Q: What surface does this nanobody cover on its target, a bacterial polymerase nucleotidyl transferase domain-containing protein?

Target: MAAKDPEDPVLERFRGAARKLYGERVARLVLFGSRARGDARPDSDYDIAVFLHGDIPDRIEEIYRLADISSAILEETGEFVHAMPYRAEAYDERTPLMHEIRREGLTL

Starting binder: QLQLVESGGGLVQAGGSLRLSCTASGSAALMGWFRQGPGKEREFVAVIIIRRGKTYYVDSVKGRFTISRDNAKNTLYLQMNSLKSEDTAVYYCAAWAMGPNLTIYWGKGTRVTVSS

Computed backbone of the complex, before any changes:
Amino acid sequence: MAAKDPEDPVLERFRGAARKLYGERVARLVLFGSRARGDARPDSDYDIAVFLHGDIPDRIEEIYRLADISSAILEETGEFVHAMPYRAEAYDERTPLMHEIRREGLTL
Amino acid sequence: QLQLVESGGGLVQAGGSLRLSCTASGSAALMGWFRQGPGKEREFVAVIIIRRGKTYYVDSVKGRFTISRDNAKNTLYLQMNSLKSEDTAVYYCAAWAMGPNLTIYWGKGTRVTVSS
Repeated sequence: MAAKDPEDPVLERFRGAARKLYGERVARLVLFGSRARGDARPDSDYDIAVFLHGDIPDRIEEIYRLADISSAILEETGEFVHAMPYRAEAYDERTPLMHEIRREGLTL
Repeated sequence: QLQLVESGGGLVQAGGSLRLSCTASGSAALMGWFRQGPGKEREFVAVIIIRRGKTYYVDSVKGRFTISRDNAKNTLYLQMNSLKSEDTAVYYCAAWAMGPNLTIYWGKGTRVTVSS
């Protein structure tokens, strides 16, 4: 019996849109926070870290590109995906955020 | 820390209009409105992508509600026309700050009551 549906339509929409946007640059898509821990309220957002191969010279532009995806999903489903881009190498950094992502995250 | 202050709620007759305002203390990539009706979960109403100006709405308000912003005042608006009793809710402003923070910022809400 699944405690969490691996085919959550919000996550499937996000994964598809992110791969369409970034293609082979996608190193990892990681759900974290309350939705990954299993203690989310029904109105909790989805926290997703987007790890990209290569340089990110304009992180603000990537935030806006991910905001386009999140807004479309919000319109379609009523659920908000709070997505942030990182360099792929950041996943292994020893920061509090990355530690939580590695410990609690679910790779999409 | 981004702070959001809503105003403009009140009592209005069905068919009437109301404009909500939300003043933000800082920058955000997205801002929007959510609402929570009596006994219901909070639901999405409208969002605007600040730099791009593109807007999105829940189906039930399309054609009746318009989200907009005034960049000089850092203020978000929700123009609500043709109000219905099912629009009765506490309306919350929300913002997503730009930068490494993955926190959604919420206002305290402003109550809208639509009487028949």

A: Mainly a helical face, where the target's I60, Y64, A67 and L74 lie among the acidic E61, D68 and E75, along with a neighboring loop and strand bearing F80, H82 and M84. Numbering is sequential along each chain, with no antibody scheme. Every structure here, and every gain, loss or tie in binding, is computed rather than measured.

Q: Would a Y56N candidate be preferred over the starting binder?

A: No, the start is predicted to bind better and remains the parent, the design that mutations are made on. Binder Y56 lies across the target's S71, A72 and E75. Asparagine still touches E75 and forms a hydrogen bond to S71, but leaves A72.

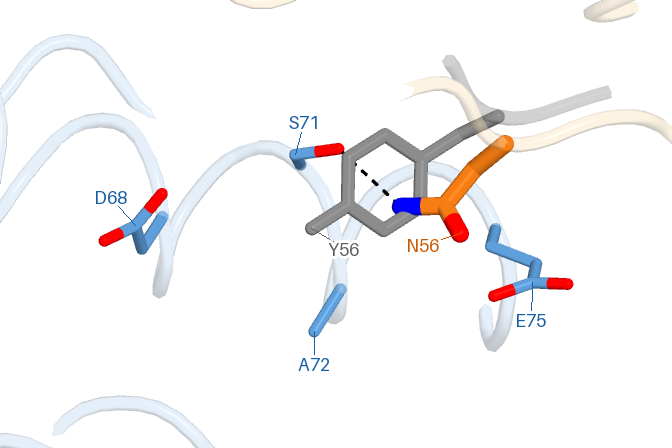
Y56N near target D68, S71, A72 and E75, with the old side chain gray, the new one orange and target residues blue. Here and below, any dashes link polar atoms that lie close in one sampled model; only those that persist from model to model count as bonds in the text.

Q: What would you expect from Y56P?

A: Expect roughly unchanged binding, so the parent stays. Proline retains only the contact with target E75. Since it sheds packing without a clear penalty, lost contacts alone do not explain the asparagine result.

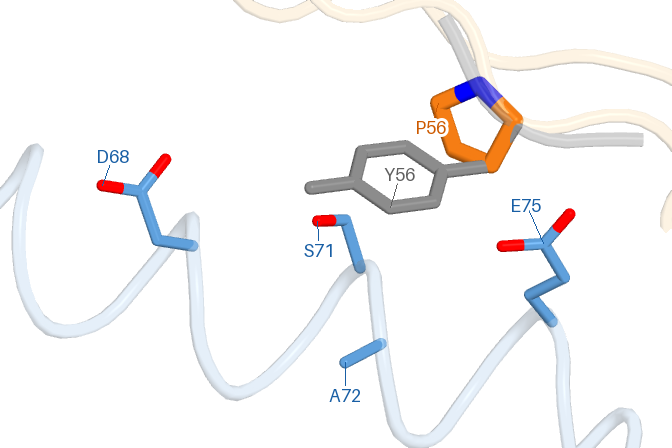
Y56P with target D68, S71, A72 and E75.

Q: What's the binding verdict on A29V?

A: Favorable: stronger predicted binding, making this the new parent. Both side chains, in the binder's first variable loop, rest against target Y64, and valine plausibly offers that ring more nonpolar surface. Among other shifts, binder M98 leaves Y64 and meets target I63.

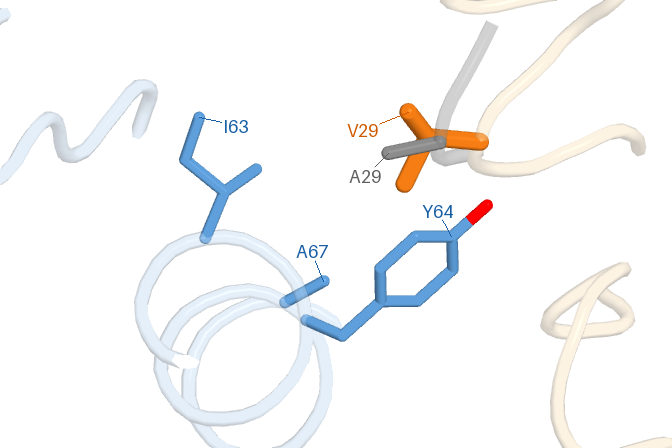
A29V beside target I63, Y64 and A67.

Q: Should I prioritize V29L when choosing binders to make?

A: No, deprioritize it; predicted binding falls. Leucine reaches the target's I63 and A67 as well as Y64. Touching more residues need not mean fitting better, and the longer side chain may crowd the helix.

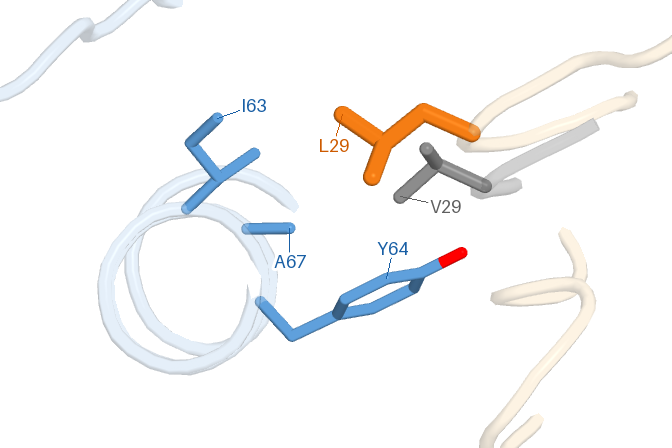
V29L beside target I63, Y64 and A67.

Q: What outcome would you anticipate for V47F?

A: A large decline in predicted binding. Binder V47 is a framework residue against target L74, and phenylalanine keeps that same partner. The contacts do not explain the drop, though the ring may be too bulky.

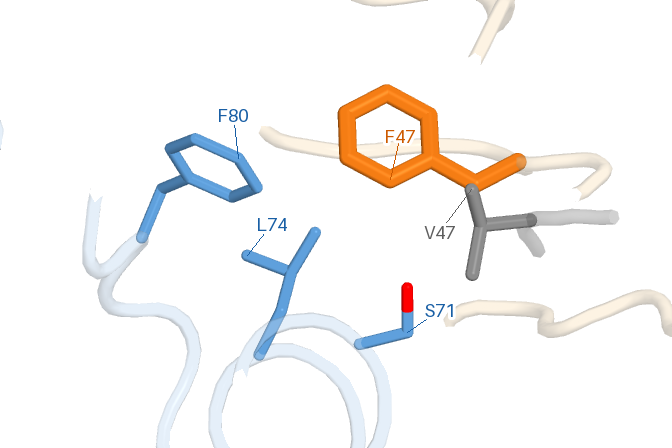
V47F with target S71, L74 and F80.

Q: Is L30W better, worse or the same as the parent?

A: Far worse, by prediction. Binder L30 nestles against the target's A67 and F80, whereas the tryptophan candidate cannot be placed reliably on the target. A double ring probably overfills the space between helix and loop.

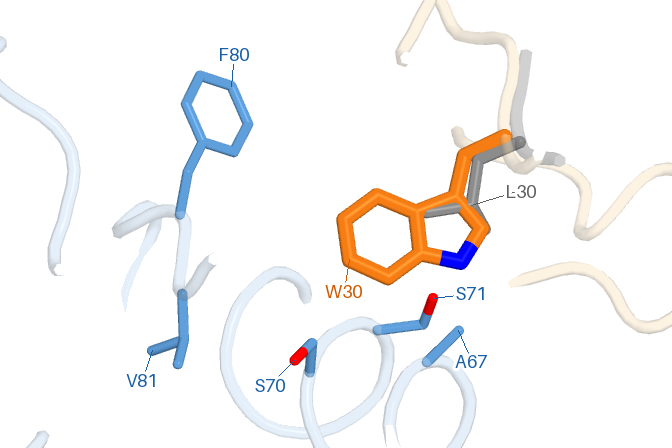
L30W with target A67, S70, S71, F80 and V81.

Q: Would W96G be preferred over the parent?

A: No, the parent is predicted to bind better. W96, at the base of the binder's third variable loop, leans on target F80. Glycine makes no lasting contact, and although binder I104 now reaches F80, that apparently cannot replace the aromatic pairing.

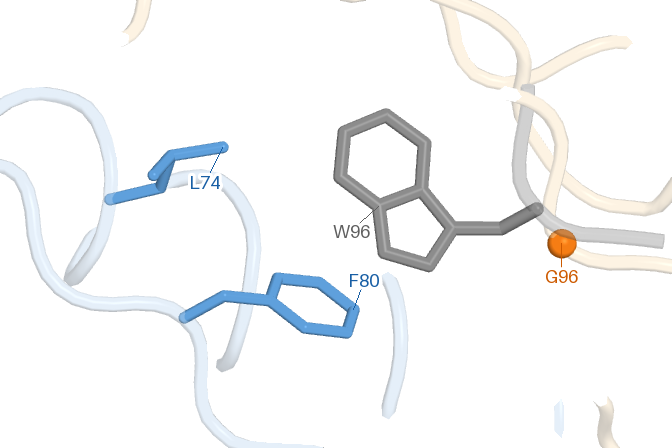
W96G near target L74 and F80.

Q: What would you expect if I49K were applied?

A: Expect much weaker binding. Binder I49 sits against the target's Y64 and D68. Lysine stays on Y64, hydrogen bonds to its backbone and forms a salt bridge with D68. But the pose shifts: despite new contacts elsewhere, binder R52 loses its own bridge to D68, and binder L30 and V47 leave target F80 and L74. Accommodating the charge seems to cost valuable nonpolar packing.

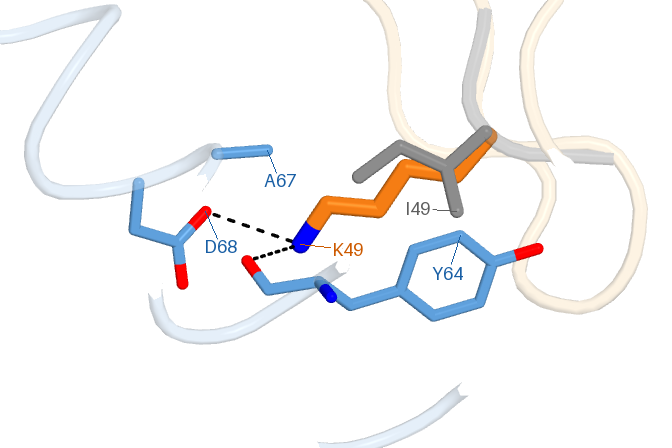
I49K with target Y64, A67 and D68, the old binder overlaid on the new pose.

Q: What's the verdict on V29N?

A: Unfavorable: far weaker predicted binding. Valine lies against target Y64, while asparagine leaves the binder's placement too uncertain to read contacts from. The two are similar in size, which suggests that this spot needs nonpolar character as well as compactness.

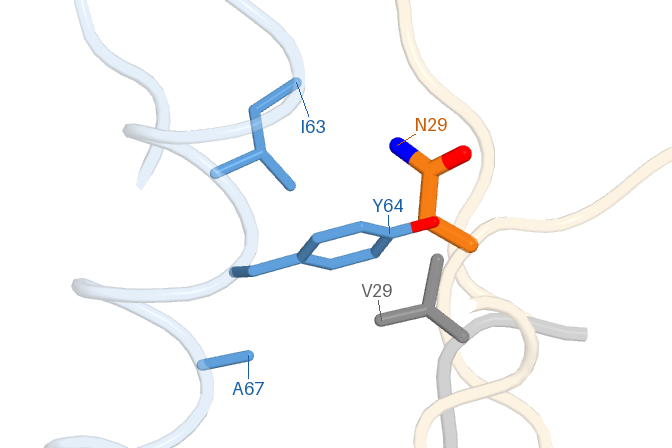
V29N beside target I63, Y64 and A67.

Q: Should I prioritize R51P?

A: No; computed binding falls sharply. Both residues touch target Y64, but with proline, binder I49 comes away from that ring and binder R52 loses its salt bridge to target D68. Proline's constrained backbone may distort the second variable loop, which carries these binder residues.

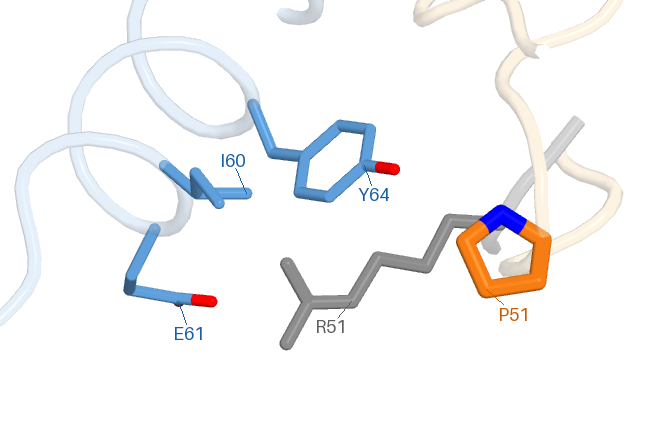
R51P with target I60, E61 and Y64.

Q: What would you anticipate from M98L?

A: A predicted improvement, and it joins A29V in the parent. In the third variable loop, methionine's contact with target I63 gives way to leucine's with target I60, and binder N101 gains a backbone hydrogen bond to target H82. The branched, less flexible side chain may seat the loop better on this nonpolar patch.

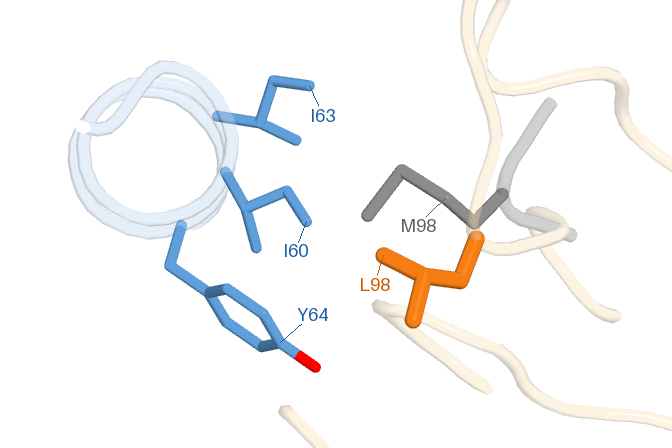
M98L with target I60, I63 and Y64.

Q: Is P100W better, worse or the same?

A: Worse, in the predictions. Binder P100 only grazes the target's R59 and M84, and tryptophan finds no stable partner. Some packing appears elsewhere, but the backbone hydrogen bond from binder N101 to target H82 disappears. Proline may serve mainly to shape the loop.

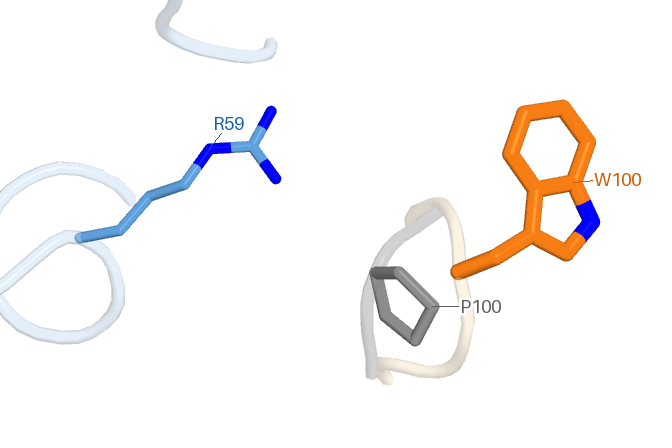
P100W near target R59.

Q: Would R52D be preferred over the parent?

A: Yes, it is predicted to bind better, and the parent becomes A29V/R52D/M98L. The contacts do not explain why. Arginine forms salt bridges with the target's E61 and D68 and touches Y64; aspartate gives these up and puts a negative charge near D68, normally a liability. Removing an arginine beside binder R51 might help the loop settle, but that is conjecture.

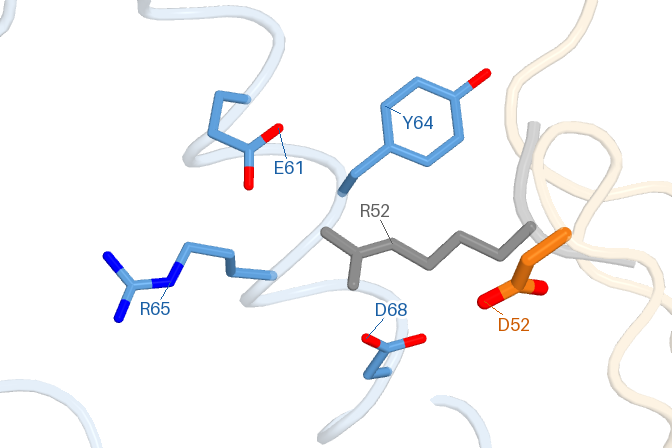
R52D with target E61, Y64, R65 and D68.

Q: What would you expect from R51W?

A: Expect much weaker binding. In this parent, R51 both lies against target Y64 and forms a salt bridge with target E61. Tryptophan keeps only the Y64 contact. Binder K54 and Y56 gain polar contacts with target D68, apparently without making up the loss.

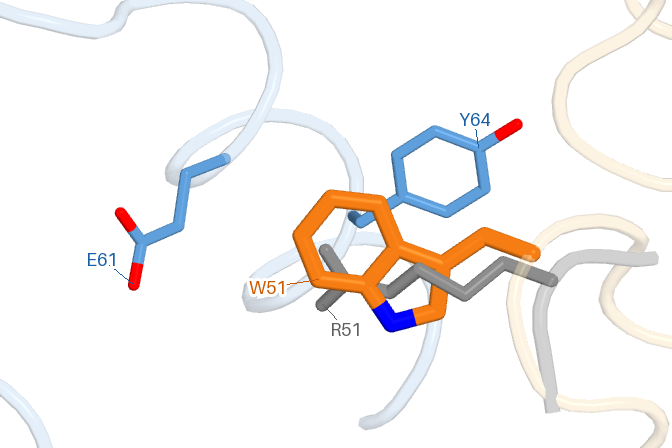
R51W beside target E61 and Y64.

Q: What's the binding verdict on I104A?

A: Unfavorable: weaker modelled binding. Binder I104 touches target H82, which alanine seems too short to reach. Backbone hydrogen bonds from binder P100 to target R59 and binder N101 to H82 also vanish, suggesting that isoleucine braces the third variable loop.

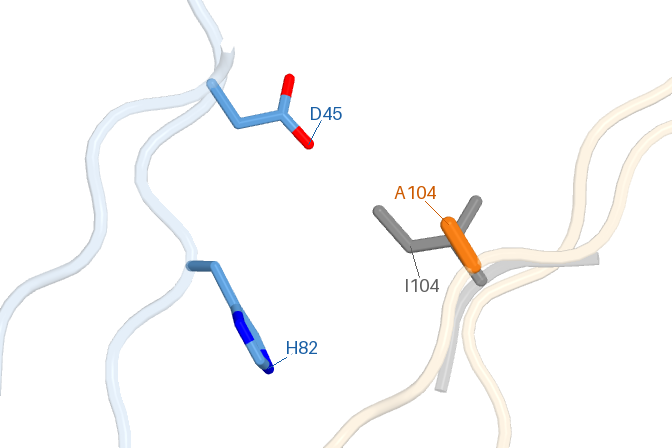
I104A near target D45 and H82.

Q: Does V47L deserve priority?

A: No, predicted binding falls. Leucine keeps target L74 and adds target S71, but binder P100 and N101 lose their backbone hydrogen bonds to the target, and binder L102 leaves target I63. As with phenylalanine, extra bulk here may disturb how the binder sits.

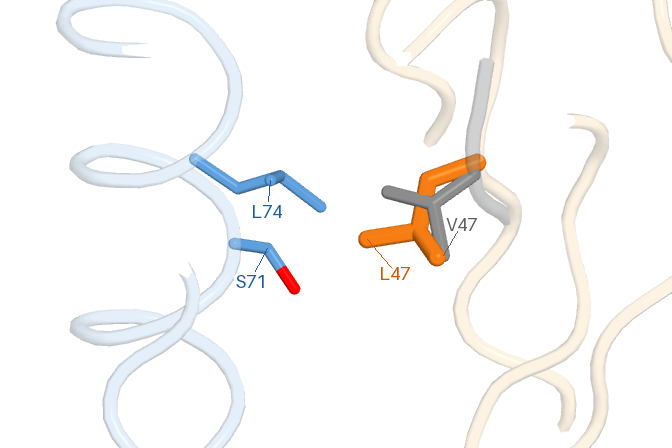
V47L with target S71 and L74.

Q: What outcome would you anticipate for R51Y?

A: A decline in predicted binding. Tyrosine preserves the contact with target Y64, but its neutral hydroxyl cannot reproduce arginine's salt bridge to target E61.

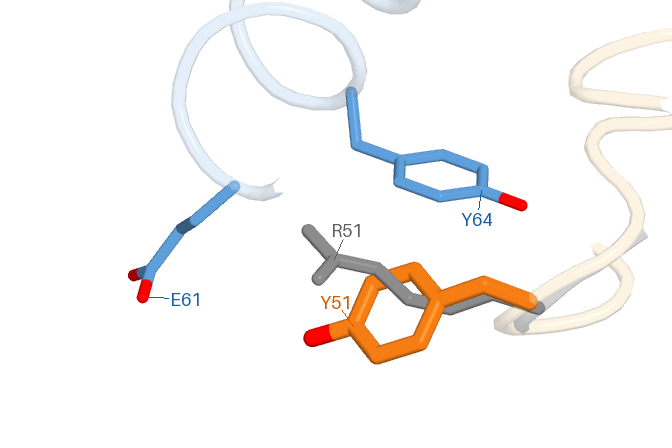
R51Y beside target E61 and Y64.

Q: Is the K54W candidate better, worse or the same as the parent?

A: Far worse, as computed. Binder K54 just brushes target D68, yet with tryptophan no dependable bound arrangement emerges. So light a contact hardly explains the drop, though a flexible positive side chain plausibly suits this acidic edge better than a large ring.

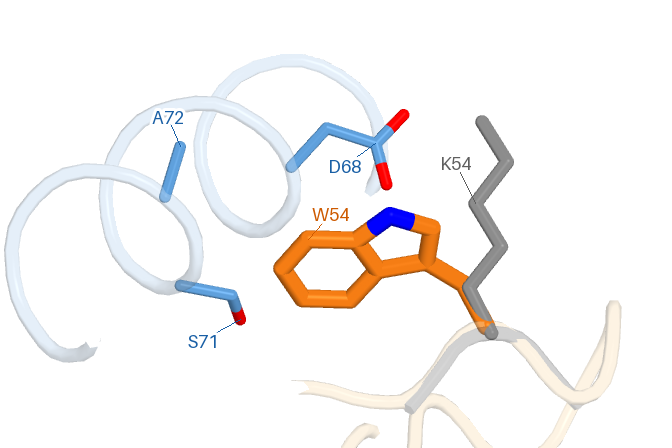
K54W overlaid on the parent's pose, with target D68, S71 and A72.

Q: Would R51F be preferred over the parent?

A: No, the parent is predicted to bind far better. Phenylalanine stays against target Y64 and loses the bridge to target E61, while binder K54 and Y56 engage target D68, just as with tryptophan. All three aromatic replacements keep Y64 and still fall behind, which points to arginine's charge and reach.

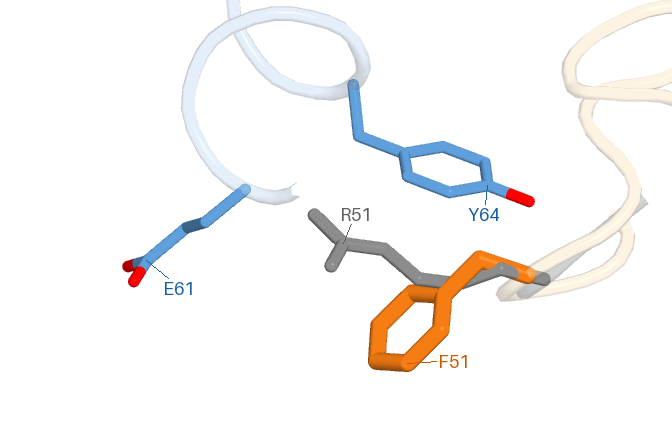
R51F beside target E61 and Y64.

Q: Which design comes out best overall?

A: A29V/R52D/M98L, which is predicted to bind far better than the start and has a confidently modelled interface.

Its sequence: QLQLVESGGGLVQAGGSLRLSCTASGSAVLMGWFRQGPGKEREFVAVIIIRDGKTYYVDSVKGRFTISRDNAKNTLYLQMNSLKSEDTAVYYCAAWALGPNLTIYWGKGTRVTVSS

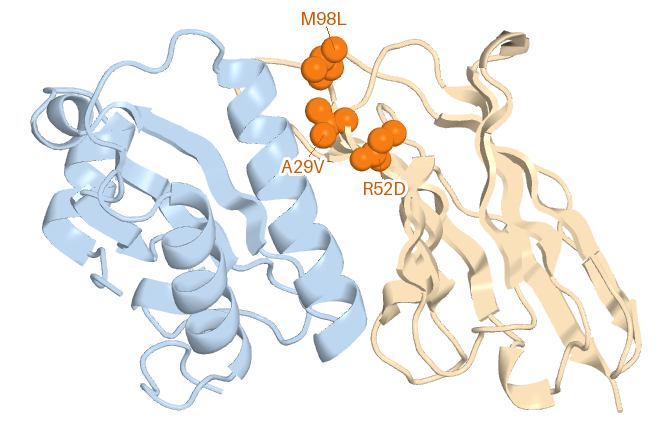
The whole final complex, with the target pale blue, the binder pale orange and the A29V/R52D/M98L side chains as orange spheres.

Q: What does this target want from a binder?

A: The predictions favor closely sized nonpolar side chains along its helical face: binder V29 and I49 against target Y64, binder L30 between target A67 and F80, binder V47 on target L74, and binder L98 on target I60. Beside the helix, they favor aromatic W96 on target F80 and the bulk of I104 on target H82, with proline retained at binder position 100 and the loop's backbone hydrogen bonds intact.

Preferences for charge depend on position. Arginine is favored at binder 51, where it spans target E61 and Y64, and lysine beats tryptophan at 54, yet aspartate beats arginine at 52 despite the acidic surroundings. Binder 56 accepts tyrosine or proline more readily than asparagine.

In the binder, the predictions argue against going larger than valine at 29 or 47, putting tryptophan at 30 or 100, introducing asparagine at 29 or lysine at 49, trimming 96 or 104, and replacing R51 with proline or an aromatic ring. An added contact or salt bridge is a poor guide by itself, because the rest of the interface can shift around it.